# Mutational analysis of a minibinder against an Lrp/AsnC family regulator

The target was an Lrp/AsnC family transcriptional regulator from the TACK group of archaea, possibly a single domain of the full protein. Its site comprised a largely hydrophobic face of β-strands and the adjoining loops. The binder was a helical miniprotein of 83 residues.

Target sequence: MTLALACLLAVVEHRRSMDVMKALRSMPEVKDVFMVFGQYDIVVFLEADDYAELTAVSAEINGICGIRKTETLVAG

Starting binder sequence: SKKEEAIKILREIRKKALKQIKDPTDRESVTKKFDVIEEIIENMEFFRQKKYLVEFLKNALKNFGVDPSPVEDLFEELLKLLQ

Co-folded model of the target and the binder:
């Protein structure tokens, strides 16, 4: 049984970035989260039991207040 | 620098991995993943441990059927740089 991994890239409202980071760090599927410079503001590494859970987590993240858009790159 | 060294290792890993992947769509998908990871490395502060960045790529190559033998030592070297 192999865990599913993804790299999620997010653009966030600058004034909400810390609130977004806090929300992300509270999620068990979020294994790492950090700020970057460039087109995206935050990089998130996700791990879940399968790709269906990854999709659900990505959708949940996309709905966090302060996130303007996300792009998710699954490992598979 | 450590960033330059890490990117050099990533490009060697990509080169060896792509030798094992024939399907053009799979090759493009793998190339995109490496391009994104290289951009992340360029735009982050290198002092942070980024083991999941390495695990993401290892998992991706496994899912595309890549034999890890030719790149195993390169991934270990990369992990040491990022720790």
């Amino acid at each position: 049984m192999t865990l599913a991994l993804a790299c999620l890239l997010a653009v966030v409202e600058h004034r909400r970035s810390m609130d977004v980071m806090k929300a992300l760090r509270s999620m068990p599927e979020v294994k790492d989260v950090f700020m970057v410079f460039g087109q995206y503001d935050i990089v998130v590494f996700l791990e879940a039991d399968d790709y269906a859970e990854l999709t659900a987590v990505s959708a949940e993240i996309n709905g966090i207040c302060g996130i303007r858009k996300t792009e998710t790159l699954v490992a598979g | 620098s450590k960033k330059e060294e890490a990117i050099k290792i990533l490009r060697e890993i990509r080169k060896k991995a792509l030798k094992q992947i024939k399907d053009p769509t799979d090759r493009e998908s793998v190339t995109k993943k490496f391009d994104v990871i290289e951009e992340i490395i360029e735009n982050m502060e290198f002092f942070r441990q980024k083991k999941y960045l390495v695990e993401f790529l290892k998992n991706a190559l496994k899912n595309f059927g890549v034999d890890p033998s030719p790149v195993e030592d390169l991934f270990e070297e990369l992990l040491k740089l990022l720790q």

Nothing was measured in the laboratory: all structures were predicted, and each effect was judged from the computed interface.

Initially, binder helices 2 and 3 covered target strand residues including C7, L9, F34, F45 and L73, with the charged D32 and E71 at the margins. Each variant was made from, and compared with, the best design so far, termed the template.

## Y52R

Binder Y52, in helix 3, packed against target K31 and F45. Its replacement with arginine was predicted to be harmful. R52 kept both neighbours and hydrogen-bonded to the K31 backbone, but binder I37 and F56 lost contact with F45. The new bond may not have compensated for looser packing.

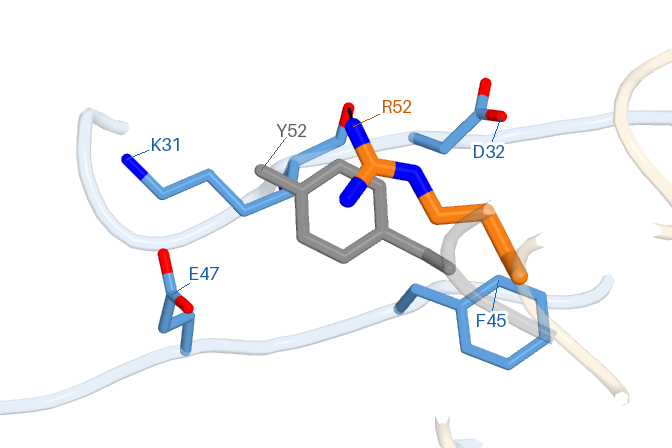
Y52R near target K31, D32, F45 and E47, with the old side chain in gray, the new one in orange and target residues in blue. Dashes in these pictures mark polar contacts in a single prediction; the text follows the consensus of the predictions, so the two can differ.

## L53F/F56R

In binder helix 3, L53 rested on target F45, while F56 contacted A6, C7, F45, L73, V74 and A75. Mutating them to phenylalanine and arginine, respectively, was predicted to be very harmful. No reliable binding arrangement emerged. Burying a charge on this nonpolar surface was a plausible cause, although crowding by the new ring could not be excluded.

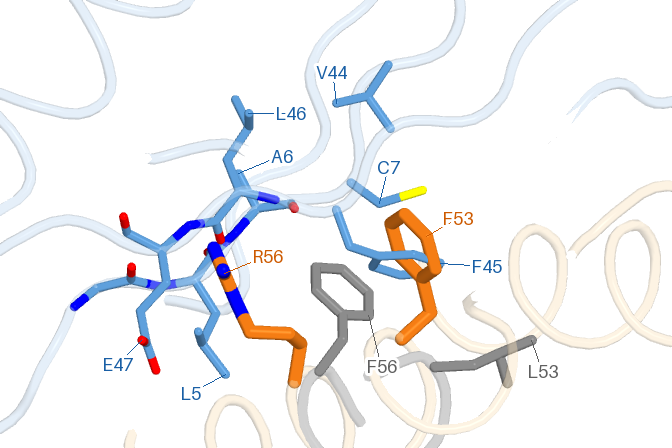
L53F/F56R laid onto the template's pose, near target A6, C7 and F45.

## K32M/L53G

This variant changed binder K32, in helix 2, which formed a salt bridge with target E71, and L53, which touched target F45. The pair was predicted to be severely harmful, and the binder could not be placed with confidence. Methionine cannot form a salt bridge, and glycine both removes packing and tends to destabilize helices, so either could have been responsible.

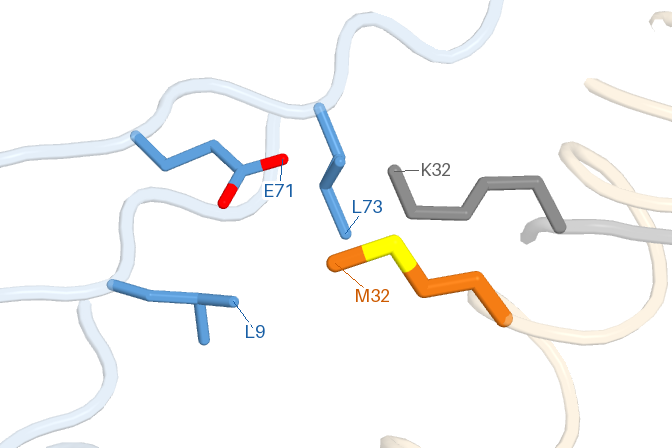
The K32M mutation near target L9, E71 and L73.

## N63D

Binder N63, in helix 3, hydrogen-bonded to target Y51 and lay against G76. Aspartate here was predicted to be harmful. Both interactions survived, but binder N59 lost target A75 and binder F64 lost G76. A negative charge may have been poorly accommodated beside the end of the target chain.

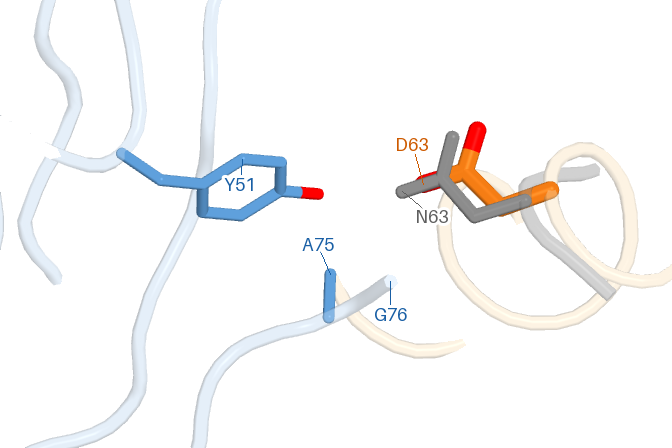
N63D beside target Y51, A75 and G76.

## F56M

Binder F56, whose ring lay among target C7, F45 and L73, was changed to methionine. The mutation was predicted to be highly harmful, and the modelled complex became uncertain. Although hydrophobic, a flexible methionine probably could not reproduce the broad, flat packing of the ring.

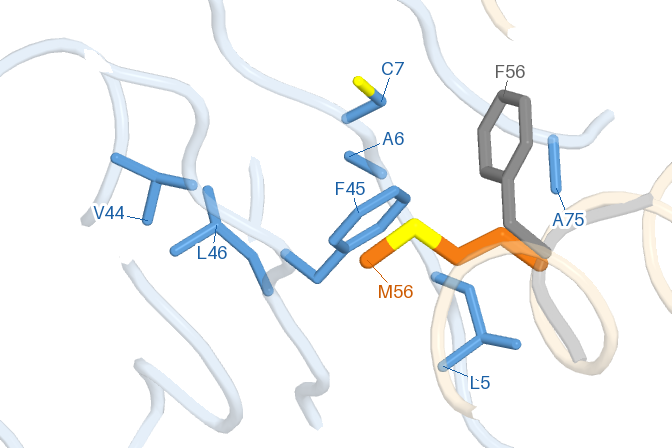
F56M laid onto the template's pose, near target A6, C7, F45 and A75.

## F56I

Isoleucine was next placed at binder position 56, replacing the ring that bridged target A6, C7, F45 and the L73 to A75 segment. It too was predicted to be very harmful, with no dependable placement of the binder. Together with the methionine variant, this suggested that the position needed the size and shape of phenylalanine as well as its hydrophobicity.

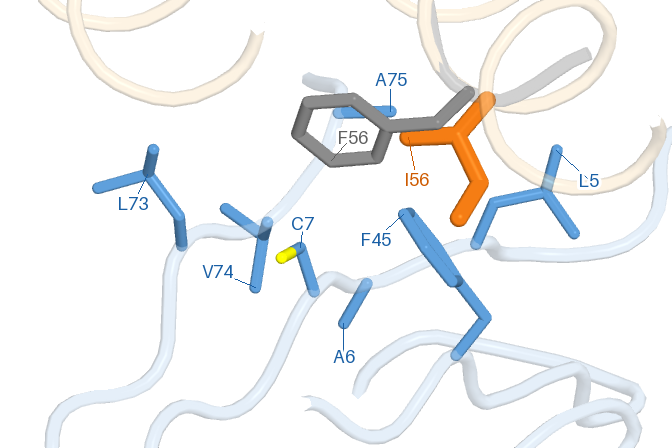
F56I laid onto the template's pose, near target C7, F45, L73 and A75.

## I37V

Binder I37, in helix 2, packed against target F45. Shortening it to valine was predicted to be harmful. V37 made no consistent contact with the target, presumably because it fell short of F45, and small gains elsewhere on the helix did not offset this.

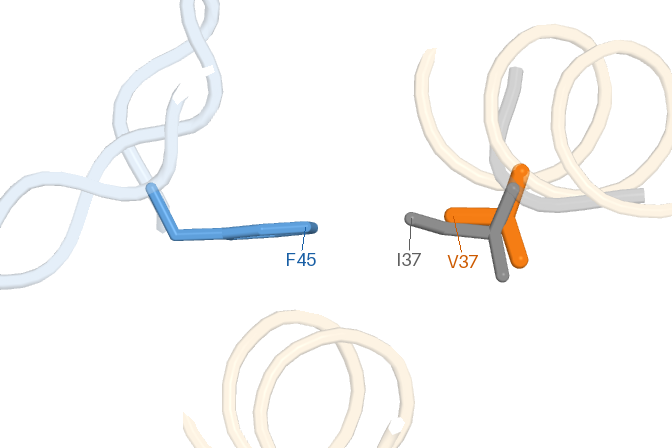
I37V opposite target F45.

## I37F

The same binder isoleucine, in contact with target F45, was enlarged to phenylalanine. This was predicted to be harmless, though without benefit, and the template was retained. The ring reached target C7 as well as F45, while binder K33 lost its packing on L73 and F64 lost G76. A larger residue apparently fitted, but gains and losses seemed to cancel.

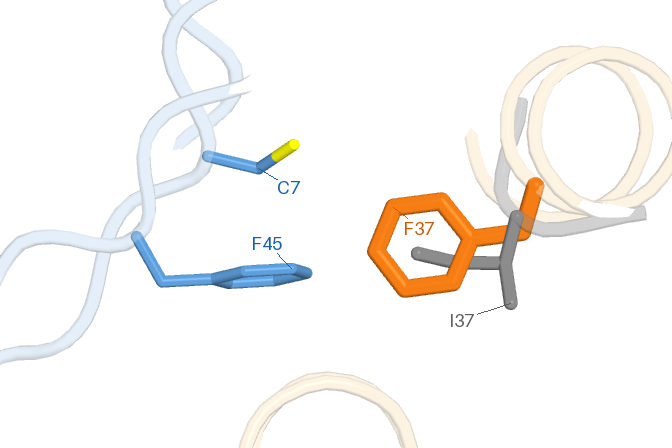
I37F against target C7 and F45.

## I40L/N43F

In binder helix 2, I40 touched target L9, F34 and V43, and N43 packed on target F37 and shared a backbone hydrogen bond with it. The double mutation was predicted to be harmful. L40 contacted V43 and F45 instead, while F43 lay on target V36 and F37 without the backbone bond. Binder M44 and K50 also lost F34. Rearranged packing around F34 may have been the cost, but neither mutation was tested alone.

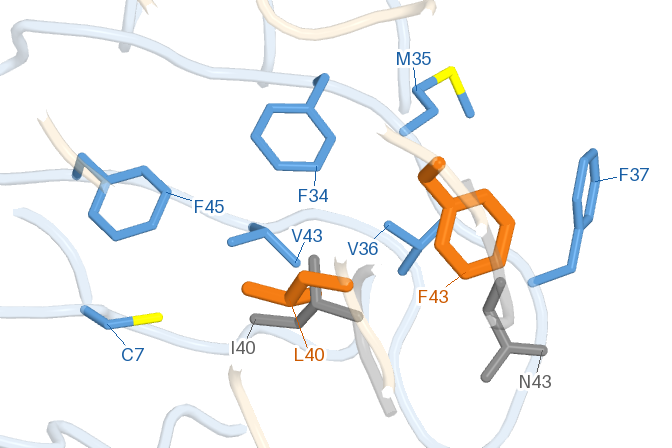
I40L/N43F near target F34, V36, F37, V43 and F45.

## V36I/A60Y

Binder V36, in helix 2, touched target L73, and binder A60, in helix 3, touched A75. Enlarging them to isoleucine and tyrosine was predicted to be strongly harmful. No credible complex was obtained. Added bulk may have held the helices off the target, though this variant could not show which position was responsible.

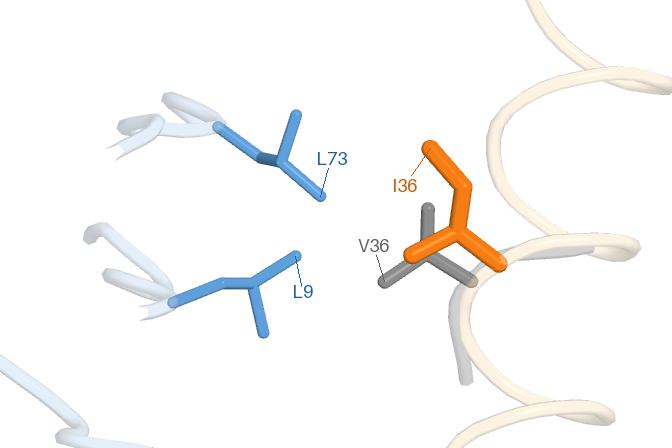
The V36I mutation near target L9 and L73.

## K62L

Binder K62, in helix 3, only grazed target T2. Leucine was predicted to be harmless, leaving the design essentially level with the template, and was not adopted. L62 had no persistent target contact, consistent with a peripheral position.

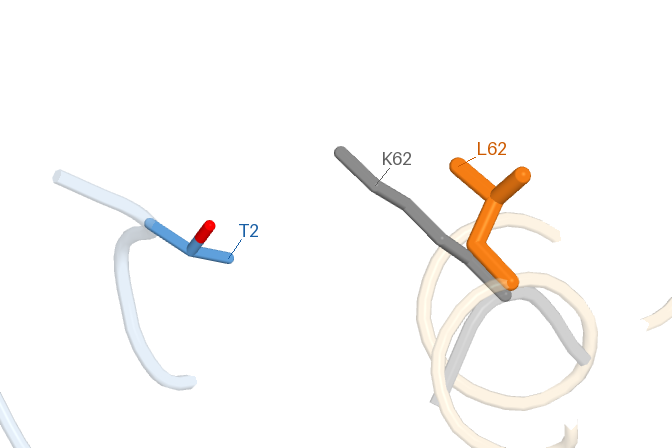
K62L near target T2.

## A60Y

Here binder A60, which sat against target A75, was changed to tyrosine on its own. The mutation was predicted to be very harmful, again leaving the binder's position unresolved. The helix probably approached the target too closely to admit a ring. A60Y was thus sufficient to explain the earlier double mutant, and the effect of V36I remained unknown.

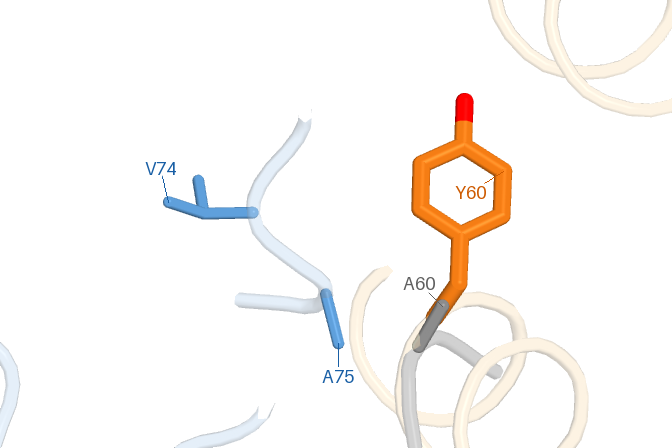
A60Y beside target V74 and A75.

## F46N/Y52R

Binder F46, in the loop before helix 3, had no stable target contact, whereas Y52 packed on target K31 and F45. Together, F46N and Y52R were predicted to be very helpful, and this variant became the template.

N46 also stayed clear of the target, but R52 now formed a salt bridge with target D32 while packing on F45. Binder Q49 gained contact with target F34, and binder I37 left F45. Because Y52R alone had been unfavorable and had lacked this bridge, F46N may have altered the loop so that the arginine could reach D32. F46N was not tested alone, so its independent contribution was unknown.

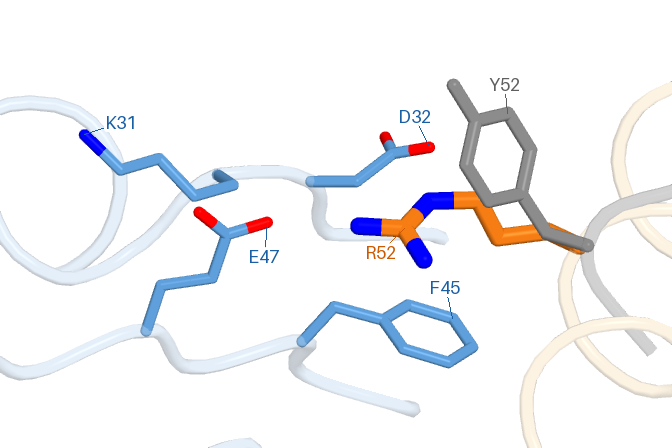
Y52R near target K31, D32, F45 and E47, with the old binder laid onto the new pose.

## Q49L

In the new template, binder Q49 in helix 3 packed on target F34. Leucine at this position was predicted to be markedly harmful. L49 made no lasting contact, the R52 salt bridge to target D32 disappeared, and binder F56 lost F45. The polar, unbranched glutamine may have helped to position this end of the helix.

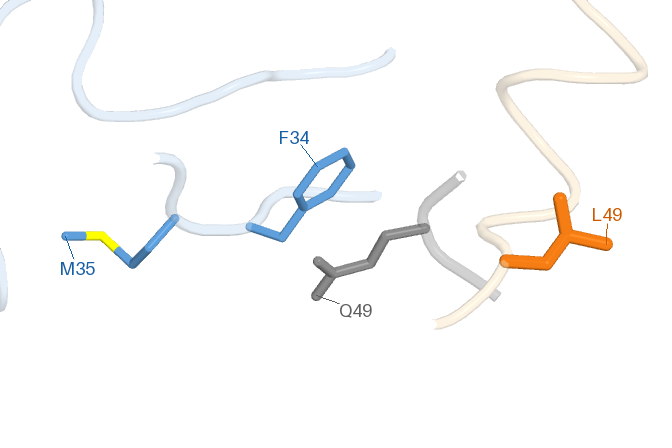
Q49L near target F34 and M35.

## V36L/Q49M

Binder V36 now touched target L9 and L73, and Q49 lay on F34. Changing them to leucine and methionine was predicted to be very harmful. L36 kept the same partners, and M49 reached target F34, V36 and V43, although binder K33 lost its packing on L73 and M44 lost F34. The contacts did not clearly explain so large a penalty. A preference for glutamine at 49 would fit, but V36L could also have contributed.

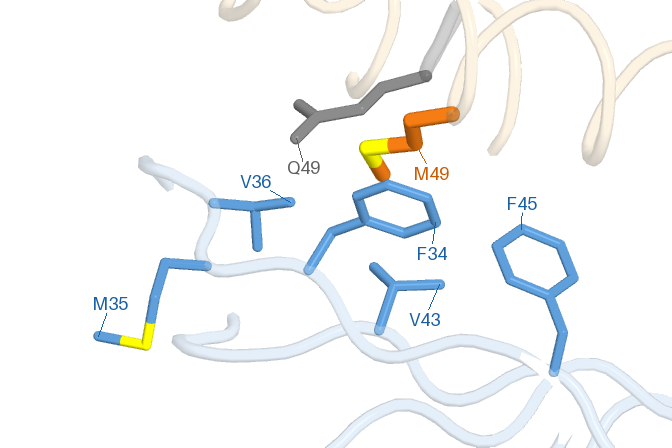
The Q49M mutation near target F34, V36, V43 and F45.

## L53T

Binder L53 packed between target F34 and F45 in this template. Threonine was predicted to be severely harmful. T53 scarcely reached F45 and no longer met F34. A short, polar side chain probably left the two aromatic rings poorly covered.

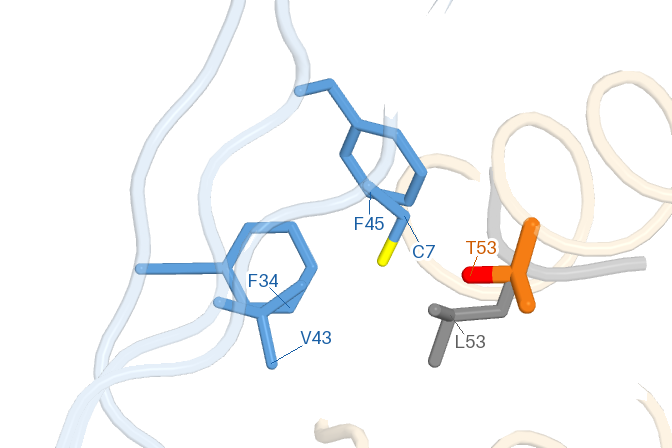
L53T near target C7, F34, V43 and F45.

## R52A

Binder R52, which paired with target D32 and packed on F45, was truncated to alanine. The change was predicted to be highly harmful. A52 still touched F45 but could not form the salt bridge, supporting the inference that the charge pair mattered once N46 was present.

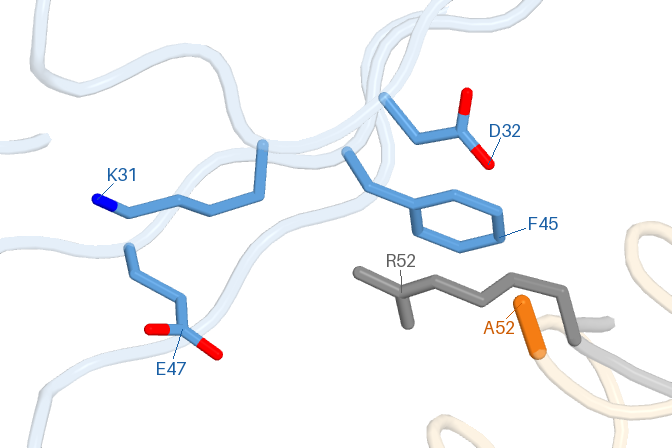
R52A near target K31, D32, F45 and E47.

## M44N

Binder M44, in the loop after helix 2, packed on target F34. Asparagine was predicted to be helpful, and the mutation was kept. N44 lay against target V36 and F37 and hydrogen-bonded to the F37 backbone. Binder E39 also gained contact with target G38 and a hydrogen bond to the Q39 backbone. A short amide appeared to suit this target loop, whose backbone offered polar partners.

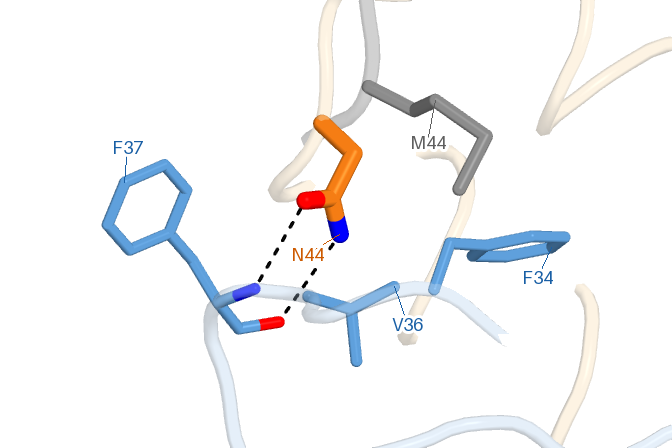
M44N near target F34, V36 and F37.

## The final design and the requirements of the site

The best design carried M44N/F46N/Y52R. It was predicted to be much better than the starting binder, and its interface was modelled with confidence.

Final binder sequence: SKKEEAIKILREIRKKALKQIKDPTDRESVTKKFDVIEEIIENNENFRQKKRLVEFLKNALKNFGVDPSPVEDLFEELLKLLQ

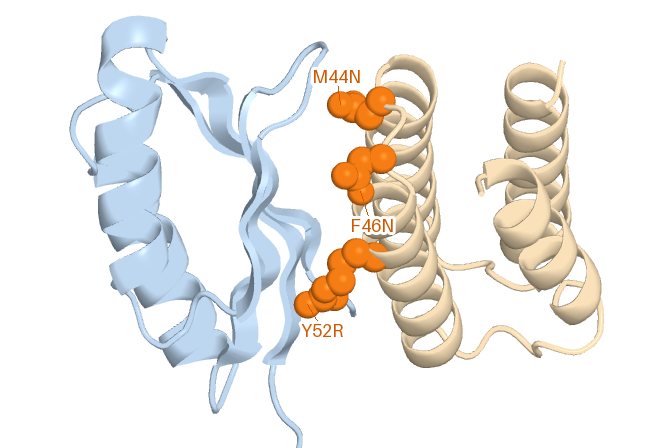
The whole final complex, with the target in pale blue, the binder in pale orange and side chains that differ from the start as orange spheres.

The predictions favored a closely fitted hydrophobic centre on binder helix 3: phenylalanine at 56 over target A6, C7, F45, L73 and A75, leucine at 53 against F45, and a small residue at 60 facing A75. On helix 2, binder K33 and V36 covered target L73, with K33 also bonding to the V74 backbone.

Around this centre, the predictions favored polar residues. These were arginine at 52, joining binder R48 at target D32 when accompanied by N46; glutamine at 49 on target F34; asparagine at 44 against the backbone of target F37; and neutral asparagine at 63 near the target's end. They disfavored methionine or isoleucine at 56, a short polar residue at 53, a bulky ring at 60, leucine at 49, aspartate at 63 and loss of the charge at 52. In the starting background, position 37 accepted a larger hydrophobic residue but was predicted to suffer from a smaller one.